Tuning a minibinder against a hemerythrin-like protein

The site on this hemerythrin-like domain-containing protein from Betaproteobacteria posed a familiar chemical problem: a mostly helical surface with methionine and leucine exposed among charged side chains. A binder had to cover the greasy part without stranding the charges around it. Every structure and binding outcome described here was computed, and nothing was measured in the laboratory.

Target sequence: MRPLRPGRAPVPSPKPLETTMNRIAEFNAEANAVTDREHEEQLRLLQALSDAVERQAAASEVASMLEALISYSEAHFMSEELLMRMKSYDDYEDHQDDHVNMLTSMQFMAVAHEAGHTALIPGKVHDVLNFITLHIATRDKRLADYLRLGN

Starting binder, 92 residues: MSKFLNRKELLDKIFEVIKKNQKSPPLTEEQIVSLMIVAVVVIRPEGFPDITLEEYKDKVIKRAPKGIDEKIIEEIAEVVYDLVQENKKKSQ

Predicted complex (target, then binder):
């Protein structure tokens, strides 16, 4: 049984300024449909973690959410890196560096929780969410363009 | 990821398995992503203490995405299992 659900881009809006942004969103969704689903799950786990900390969820619940986030993120990043190597992607190392930075931030949250500094997690989630958003718009877009051009 | 798995080492070895078997129709992006989730997240050797290689391979095959040559799935499972066992010895 497949537990994952397809991630699809929202239906494009017909506004004039948004027409260019809609085309970019549609292209990224088509070229990275599987990867987009994995990013959506990462974003959901990060937001859920922040929400749980703000609601003062039990420490064991927060620890479980951190474990899930880190495990999922490692699998997702490794799968992208395998794809990039299979395609001989020329920007592989810079893309991988972003993955290392994100994992380091997630490990920071796990260490902070173990040390009793769980209140630091929502701010760090905000930083990671911003980083992932930029990563999708830049690194992942570059990869999508590379794959579309027959690579 | 298992404390007995090094990310770079695992990535290198899995890539070699995929590369070795790529002359058939190449794996799709969806197949690669789903297989990595199964092999790295869902079915970890530490989750099944005392599991044999054959039992581990069977669990991975049953959970693997459809359409992948079973030989490829088995080789990836062997890589994961062997790395964990080898690194356990080094830690002891």
């Amino acid at each position: 049984m497949r537990p994952l659900r397809p991630g699809r881009a929202p239906v494009p809006s017909p506004k004039p300024l948004e027409t260019t942004m809609n085309r970019i969103a549609e292209f990224n969704a088509e070229a990275n449909a599987v990867t987009d689903r994995e990013h959506e799950e990462q974003l959901r786990l990060l937001q859920a973690l922040s929400d749980a900390v703000e609601r003062q969820a039990a420490a064991s619940e927060v620890a479980s959410m951190l474990e899930a986030l880190i495990s999922y993120s490692e699998a997702h990043f490794m799968s992208e890196e395998l794809l990039m190597r299979m395609k001989s992607y020329d920007d592989y190392e810079d893309h991988q560096d972003d993955h290392v930075n994100m994992l380091t931030s997630m490990q920071f949250m796990a260490v902070a929780h173990e040390a009793g500094h769980t209140a630091l997690i929502p701010g760090k989630v905000h930083d990671v969410l911003n980083f992932i958003t930029l990563h999708i718009a830049t690194r992942d877009k570059r990869l999508a363009d590379y794959l579309r051009l027959g690579n | 990821m298992s404390k007995f798995l090094n990310r770079k080492e695992l990535l290198d070895k899995i890539f070699e398995v995929i590369k070795k078997n790529q002359k058939s129709p190449p794996l799709t992006e969806e197949q690669i992503v789903s297989l990595m989730i199964v092999a790295v997240v869902v079915i970890r050797p530490e989750g099944f203490p005392d599991i044999t290689l054959e039992e581990y391979k069977d669990k991975v095959i049953k959970r693997a995405p459809k359409g992948i040559d079973e030989k490829i799935i088995e080789e990836i499972a062997e890589v994961v299992y062997d790395l964990v066992q080898e690194n356990k010895k080094k830690s002891q």

In the starting model, the binder's first two helices lay across target Met78, Leu82 and Met86, while binder Arg7 and Asp12 formed salt bridges with target Glu81 and Arg85, respectively. Each variant was built from and compared with the best design so far, called the reference.

1. F15Y added a hydroxyl to binder Phe15, which rested against target Arg85 and Met86 from the first helix. The prediction flagged a large loss of affinity, and the reference stayed. The variant could not be placed reliably on the target, so there were no contacts to show why so small an addition mattered.

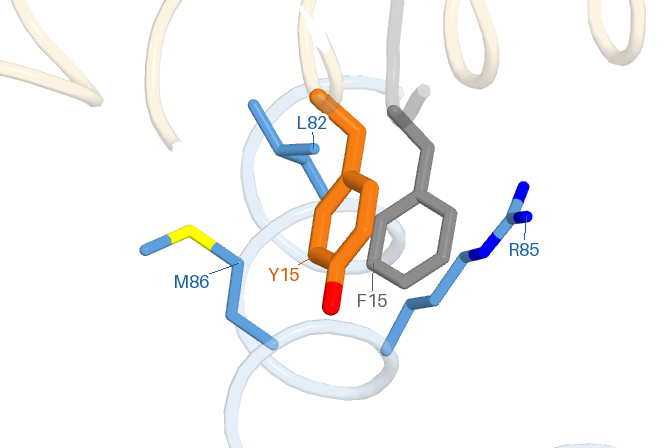
F15Y beside target Leu82, Arg85 and Met86, with the old side chain in gray, the new one in orange and target residues in blue. Dashes in these pictures mark polar contacts in a single prediction; the text follows the consensus of the predictions, so the two can differ.

2. K57I replaced binder Lys57, in the third helix and without any lasting contact with the target. Here predicted binding suffered badly, and no dependable complex emerged. Trading a charge for a branched hydrocarbon may have disturbed the binder itself, but the interface offered no explanation.

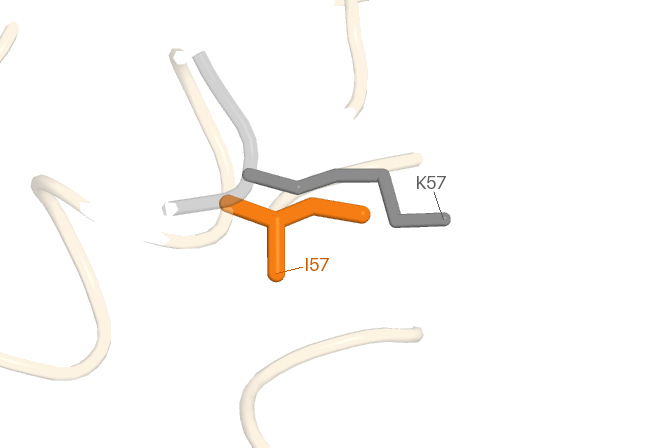
K57I, with no target residue near enough to be drawn.

3. R7P+K8L changed neighbors in the binder's first helix. Arg7 lay against target Met78 and Leu103 and paired with Glu81, whereas Lys8 had no regular partner. Bearing both mutations, the binder was predicted to bind far less strongly, and its position became uncertain. Proline lacks the amide hydrogen that a helix uses, which made it a plausible culprit, though the two mutations were not separated.

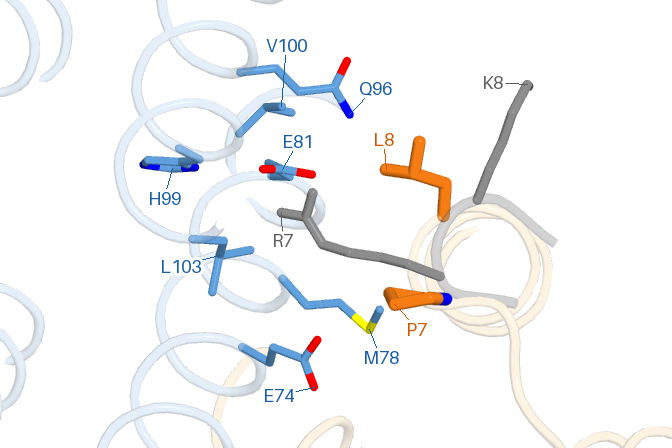
R7P+K8L laid onto the earlier design's pose, near target Glu74, Met78, Glu81 and Leu103.

4. F15L exchanged the binder ring lying on target Arg85 and Met86 for a smaller aliphatic group. The calculation pointed to a clear loss of affinity and gave no trustworthy pose. Leucine kept the hydrophobic character but not the flat face, which perhaps covered those two long side chains better.

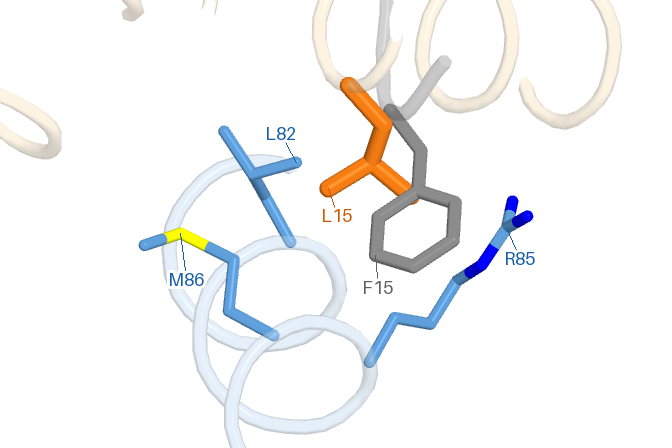
F15L beside target Leu82, Arg85 and Met86.

5. R7I+R44H removed two binder arginines: Arg7, with its contacts to target Met78, Glu81 and Leu103, and Arg44, a loop residue that only grazed target Glu67 and Ser71. For this pair, modelled binding fell steeply, and the complex was poorly defined. Both mutations withdrew positive charge near acidic target residues, but neither could be blamed individually.

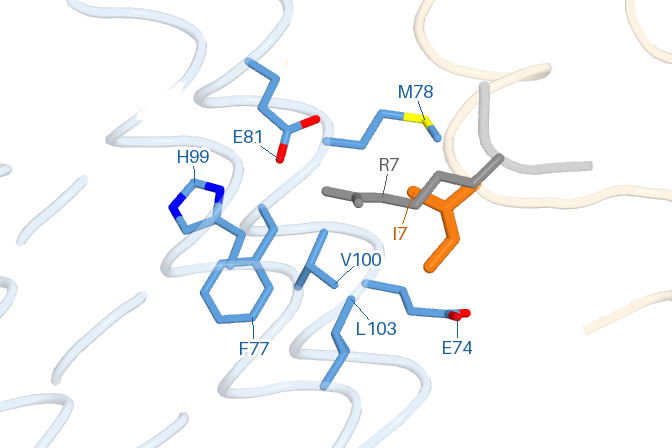
R7I from the double variant, laid onto the earlier design's pose, near target Glu74, Met78, Glu81 and Leu103.

6. I14V trimmed one carbon from binder Ile14, which touched target Leu82 from the first helix. With valine there, the binder was expected to hold the target much more weakly, and no convincing arrangement was found. The shorter side chain may have left a gap in the hydrophobic cover over Leu82.

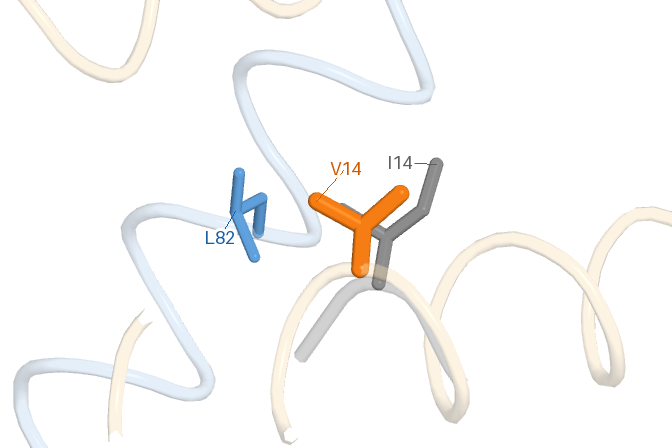
I14V beside target Leu82.

7. F15Y+I37F combined tyrosine at binder position 15, over target Arg85 and Met86, with a ring in place of Ile37, which only brushed target Glu38 and Ala75 from the second helix. The prediction signalled a large gain in affinity, and this variant became the reference. Tyr15 kept the old partners, while Phe37 settled against target Glu38, Tyr72, Ala75 and His76. Binder Glu29 gained a salt bridge to target Lys87, Val33 moved from target Glu38 to Leu83, and Met1 let go of target Glu74. Since F15Y alone had fared badly, I37F made the difference in the tyrosine background, probably by filling a hollow with aromatic walls that isoleucine could hardly reach.

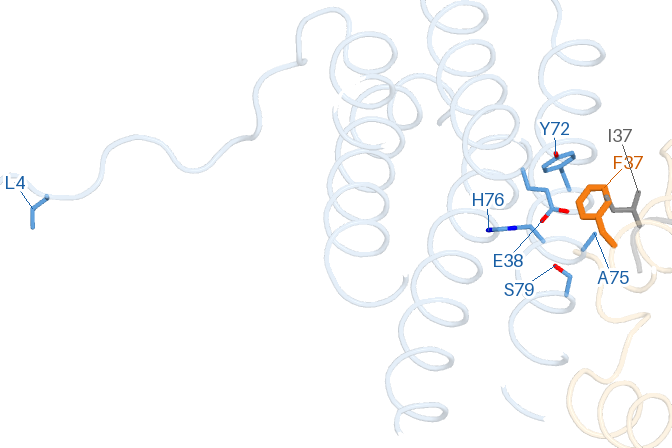
I37F from the double variant, among target Glu38, Tyr72, Ala75, His76 and Ser79.

8. I43V shortened binder Ile43, a loop residue just past the second helix that made no consistent target contact. Computed binding deteriorated sharply, and the reference was kept. Val43 also stayed clear of the target, but the binder shifted: Met1 regained target Glu74, while Val33 and Met36 lost target Leu83 and Ser79, respectively. The effect looked indirect, perhaps arising from looser packing within the binder.

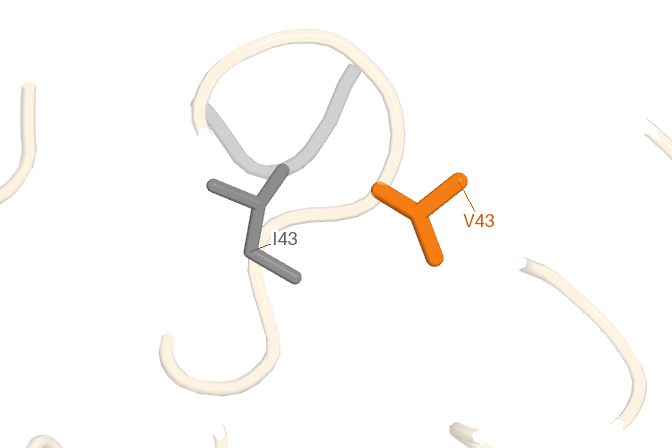
I43V, with no target residue within drawing distance.

9. I18V took a carbon from binder Ile18, which spanned target Leu82 and Met86 from the first helix. Carrying this mutation, the binder was predicted to bind much less tightly. Val18 still met Met86 but no longer reached Leu82, and a new contact between binder Tyr15 and Leu82 evidently did not compensate. As at position 14, the reach of isoleucine seemed to matter.

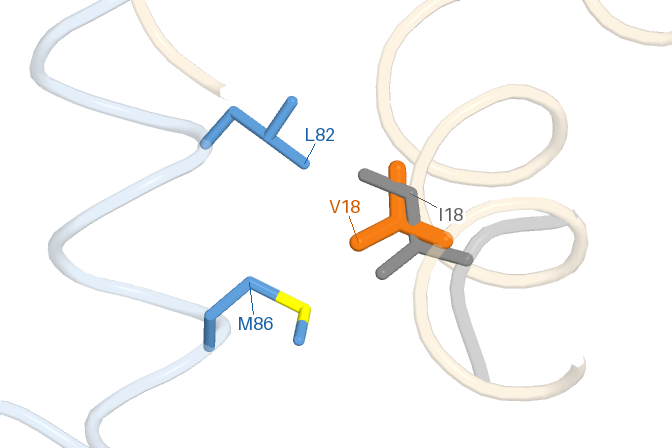
I18V beside target Leu82 and Met86.

10. I18T+E46R put a small polar residue at binder Ile18, over target Leu82 and Met86, and reversed the charge of binder Glu46, a loop residue close to the like-charged target Glu67. The models indicated a severe loss of affinity and left the pose unresolved. Threonine shared valine's short reach and added a hydroxyl, so it was the likelier cause. Any benefit from relieving the repulsion could not be read from this pair.

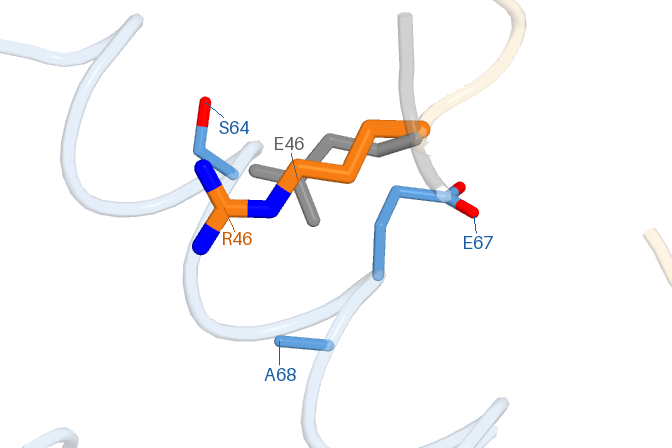
E46R from the double variant, near target Ser64, Glu67 and Ala68.

11. I18R offered target Leu82 and Met86 a long, charged side chain in place of binder Ile18. In this case too, predicted binding dropped heavily, with no credible placement. Arginine had length to spare, but burying its charge against hydrophobic residues would be costly. The position appeared to need both sufficient reach and a nonpolar surface.

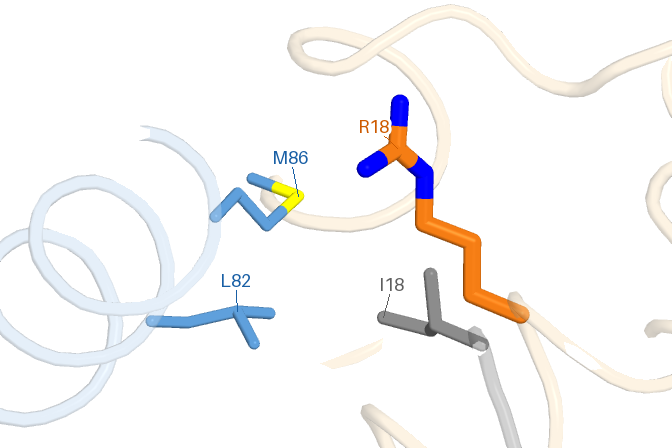
I18R beside target Leu82 and Met86.

12. V42L enlarged binder Val42, at the end of the second helix and without a persistent target partner. With leucine, the binder was predicted to bind more strongly, and the variant became the reference. Leu42 made no lasting target contact either, yet binder Met1 and Arg7 now lay against target Glu74, and Pro45 met target Glu67. Leucine suits a helix better than valine and may have adjusted the binder's own packing, though the contacts did not establish that.

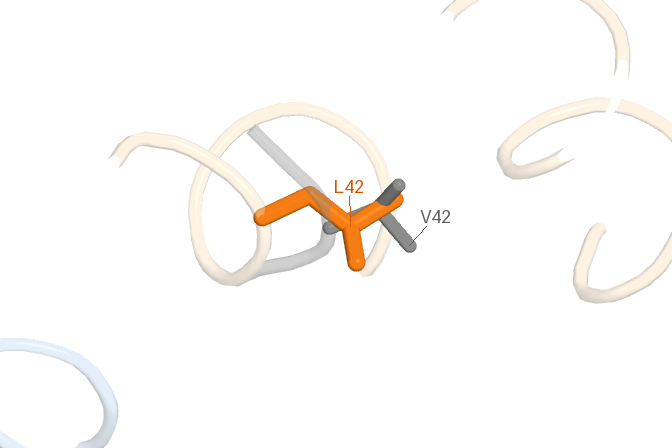
V42L, with no target residue close enough to appear.

13. R7N replaced binder Arg7, which by then touched target Met78 and formed salt bridges with Glu74 and Glu81. The prediction suggested essentially no change in affinity, so the reference stood. Asn7 kept the Met78 contact without either salt bridge, and binder Met1 gained a backbone hydrogen bond to Glu74. Exposed ion pairs often yield little net energy, and these seemed dispensable here, which cautioned against blaming lost charge at position 7 for the earlier double variants.

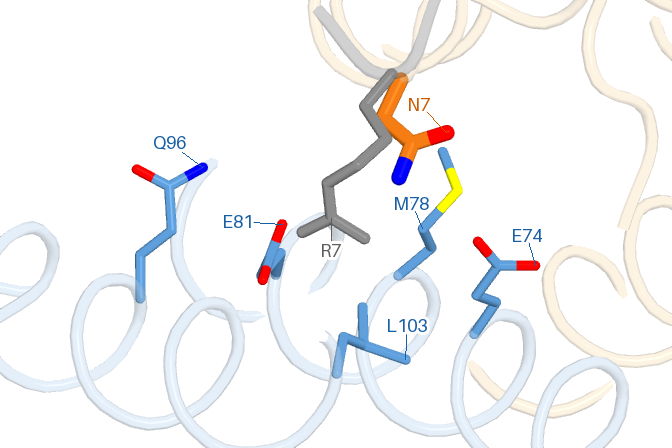
R7N near target Glu74, Met78, Glu81 and Leu103.

14. P45R substituted arginine for binder Pro45, the loop residue resting on target Glu67. As for modelled binding, it declined greatly. Arg45 formed no stable contact, despite the chance of pairing with that glutamate. Instead binder Arg44 engaged target Ser71 and Glu74, while Arg7 lost its salt bridge to Glu74. Proline's rigid ring had probably helped hold the loop in a useful shape.

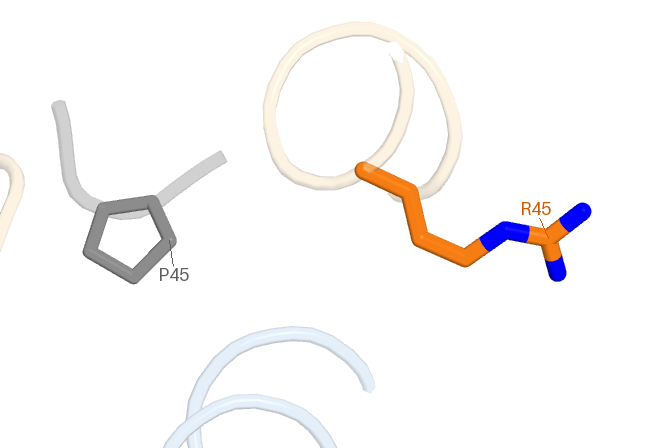
P45R, with the old binder laid onto the new pose and no target residue near enough to be drawn.

15. R7D+M36A reversed the charge of binder Arg7, beside target Glu74, Met78 and Glu81, and cut back Met36, which stretched from the second helix across target Met78, Ser79 and Leu82. So altered, the binder was expected to bind far more weakly. The pose moved, leaving Asp7 in marginal contact with target Leu103 and Ala36 just skimming Ser79 and Leu82. Repulsion from the glutamates and a cavity in the middle of the interface were both plausible, and their shares could not be assigned.

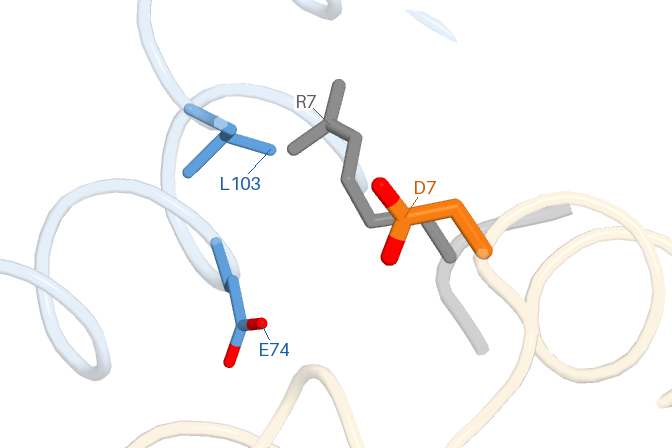
R7D from the double variant, with the old binder laid onto the new pose, near target Glu74 and Leu103.

16. Y15F removed the hydroxyl from binder Tyr15, over target Arg85 and Met86, restoring the original residue. The calculation flagged a clear loss of affinity, and tyrosine stayed. Phe15 kept both partners and even added target Leu82, so the contacts did not account for the result. Tyrosine had been unfavorable in the starting design but was preferred alongside Phe37 and Leu42, implying that the hydroxyl's value depended on its surroundings.

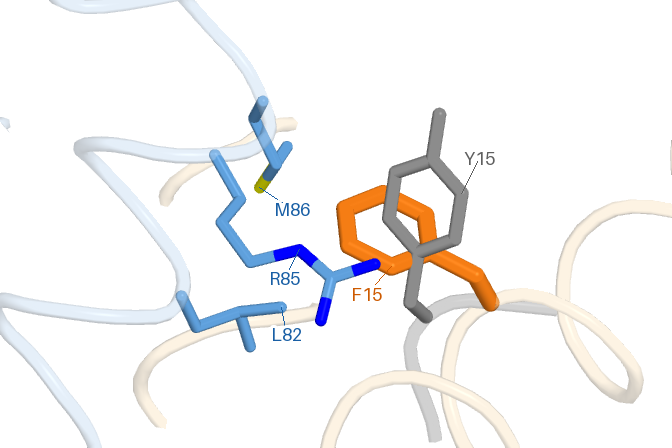
Y15F beside target Leu82, Arg85 and Met86.

17. V33E introduced a carboxylate at binder Val33, which sat against target Ser79 and Leu83 from the second helix. On this mutation, predicted binding improved, and the variant became the reference. Glu33 gave up those contacts and hydrogen-bonded to target Asn32 and Thr35. Nearby, binder Glu30 met Asn32 and hydrogen-bonded to the backbone of target Ala33. The position evidently bordered polar groups that a longer, hydrogen-bonding side chain could use and valine could not.

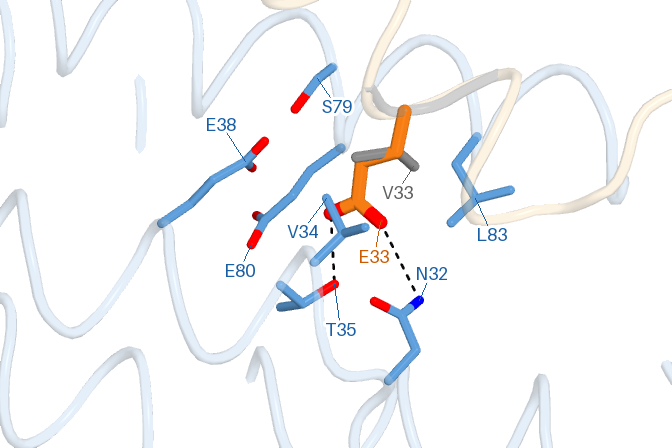
V33E among target Asn32, Thr35, Glu38, Ser79 and Leu83.

The best design overall carried F15Y+V33E+I37F+V42L. It was predicted to bind far better than the starting design, with a confidently modelled interface.

Final sequence: MSKFLNRKELLDKIYEVIKKNQKSPPLTEEQIESLMFVAVVLIRPEGFPDITLEEYKDKVIKRAPKGIDEKIIEEIAEVVYDLVQENKKKSQ

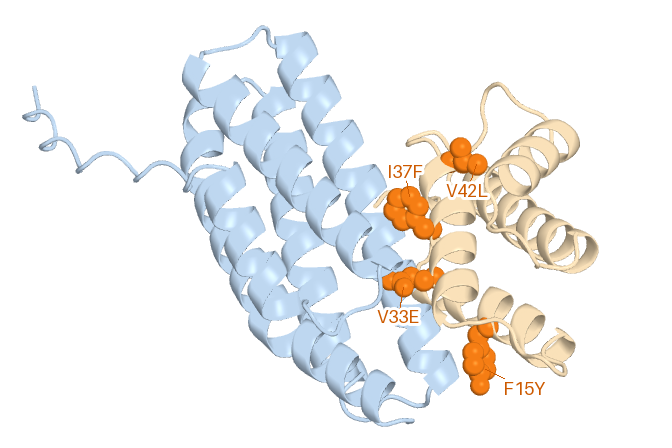
The final complex, with the target in pale blue, the binder in pale orange and the side chains that differ from the start as orange spheres.

Taken together, the predictions favored full hydrophobic cover of target Met78, Leu82 and Met86, supplied by binder Leu10, Leu11, Ile14, Ile18, Ile32, Met36 and Val40. They favored an aromatic ring at binder position 37, against target Tyr72 and His76, and another at 15, over Arg85 and Met86, with tyrosine preferred only in the later background. At the rim, they favored Glu33 hydrogen-bonding to target Asn32 and Thr35. Binder Asp12 and Glu29 paired with target Arg85 and Lys87 but were never varied, while position 7 accepted asparagine about as well as arginine.

The models argued against shortening binder Ile14 or Ile18, placing a charge at 18, or removing the ring at 15. They also discouraged treating residues outside the hydrophobic core of the interface as free to change: Leu42, Ile43, Pro45 and Lys57 were each preferred to the alternative tried, possibly because they helped the binder hold its shape.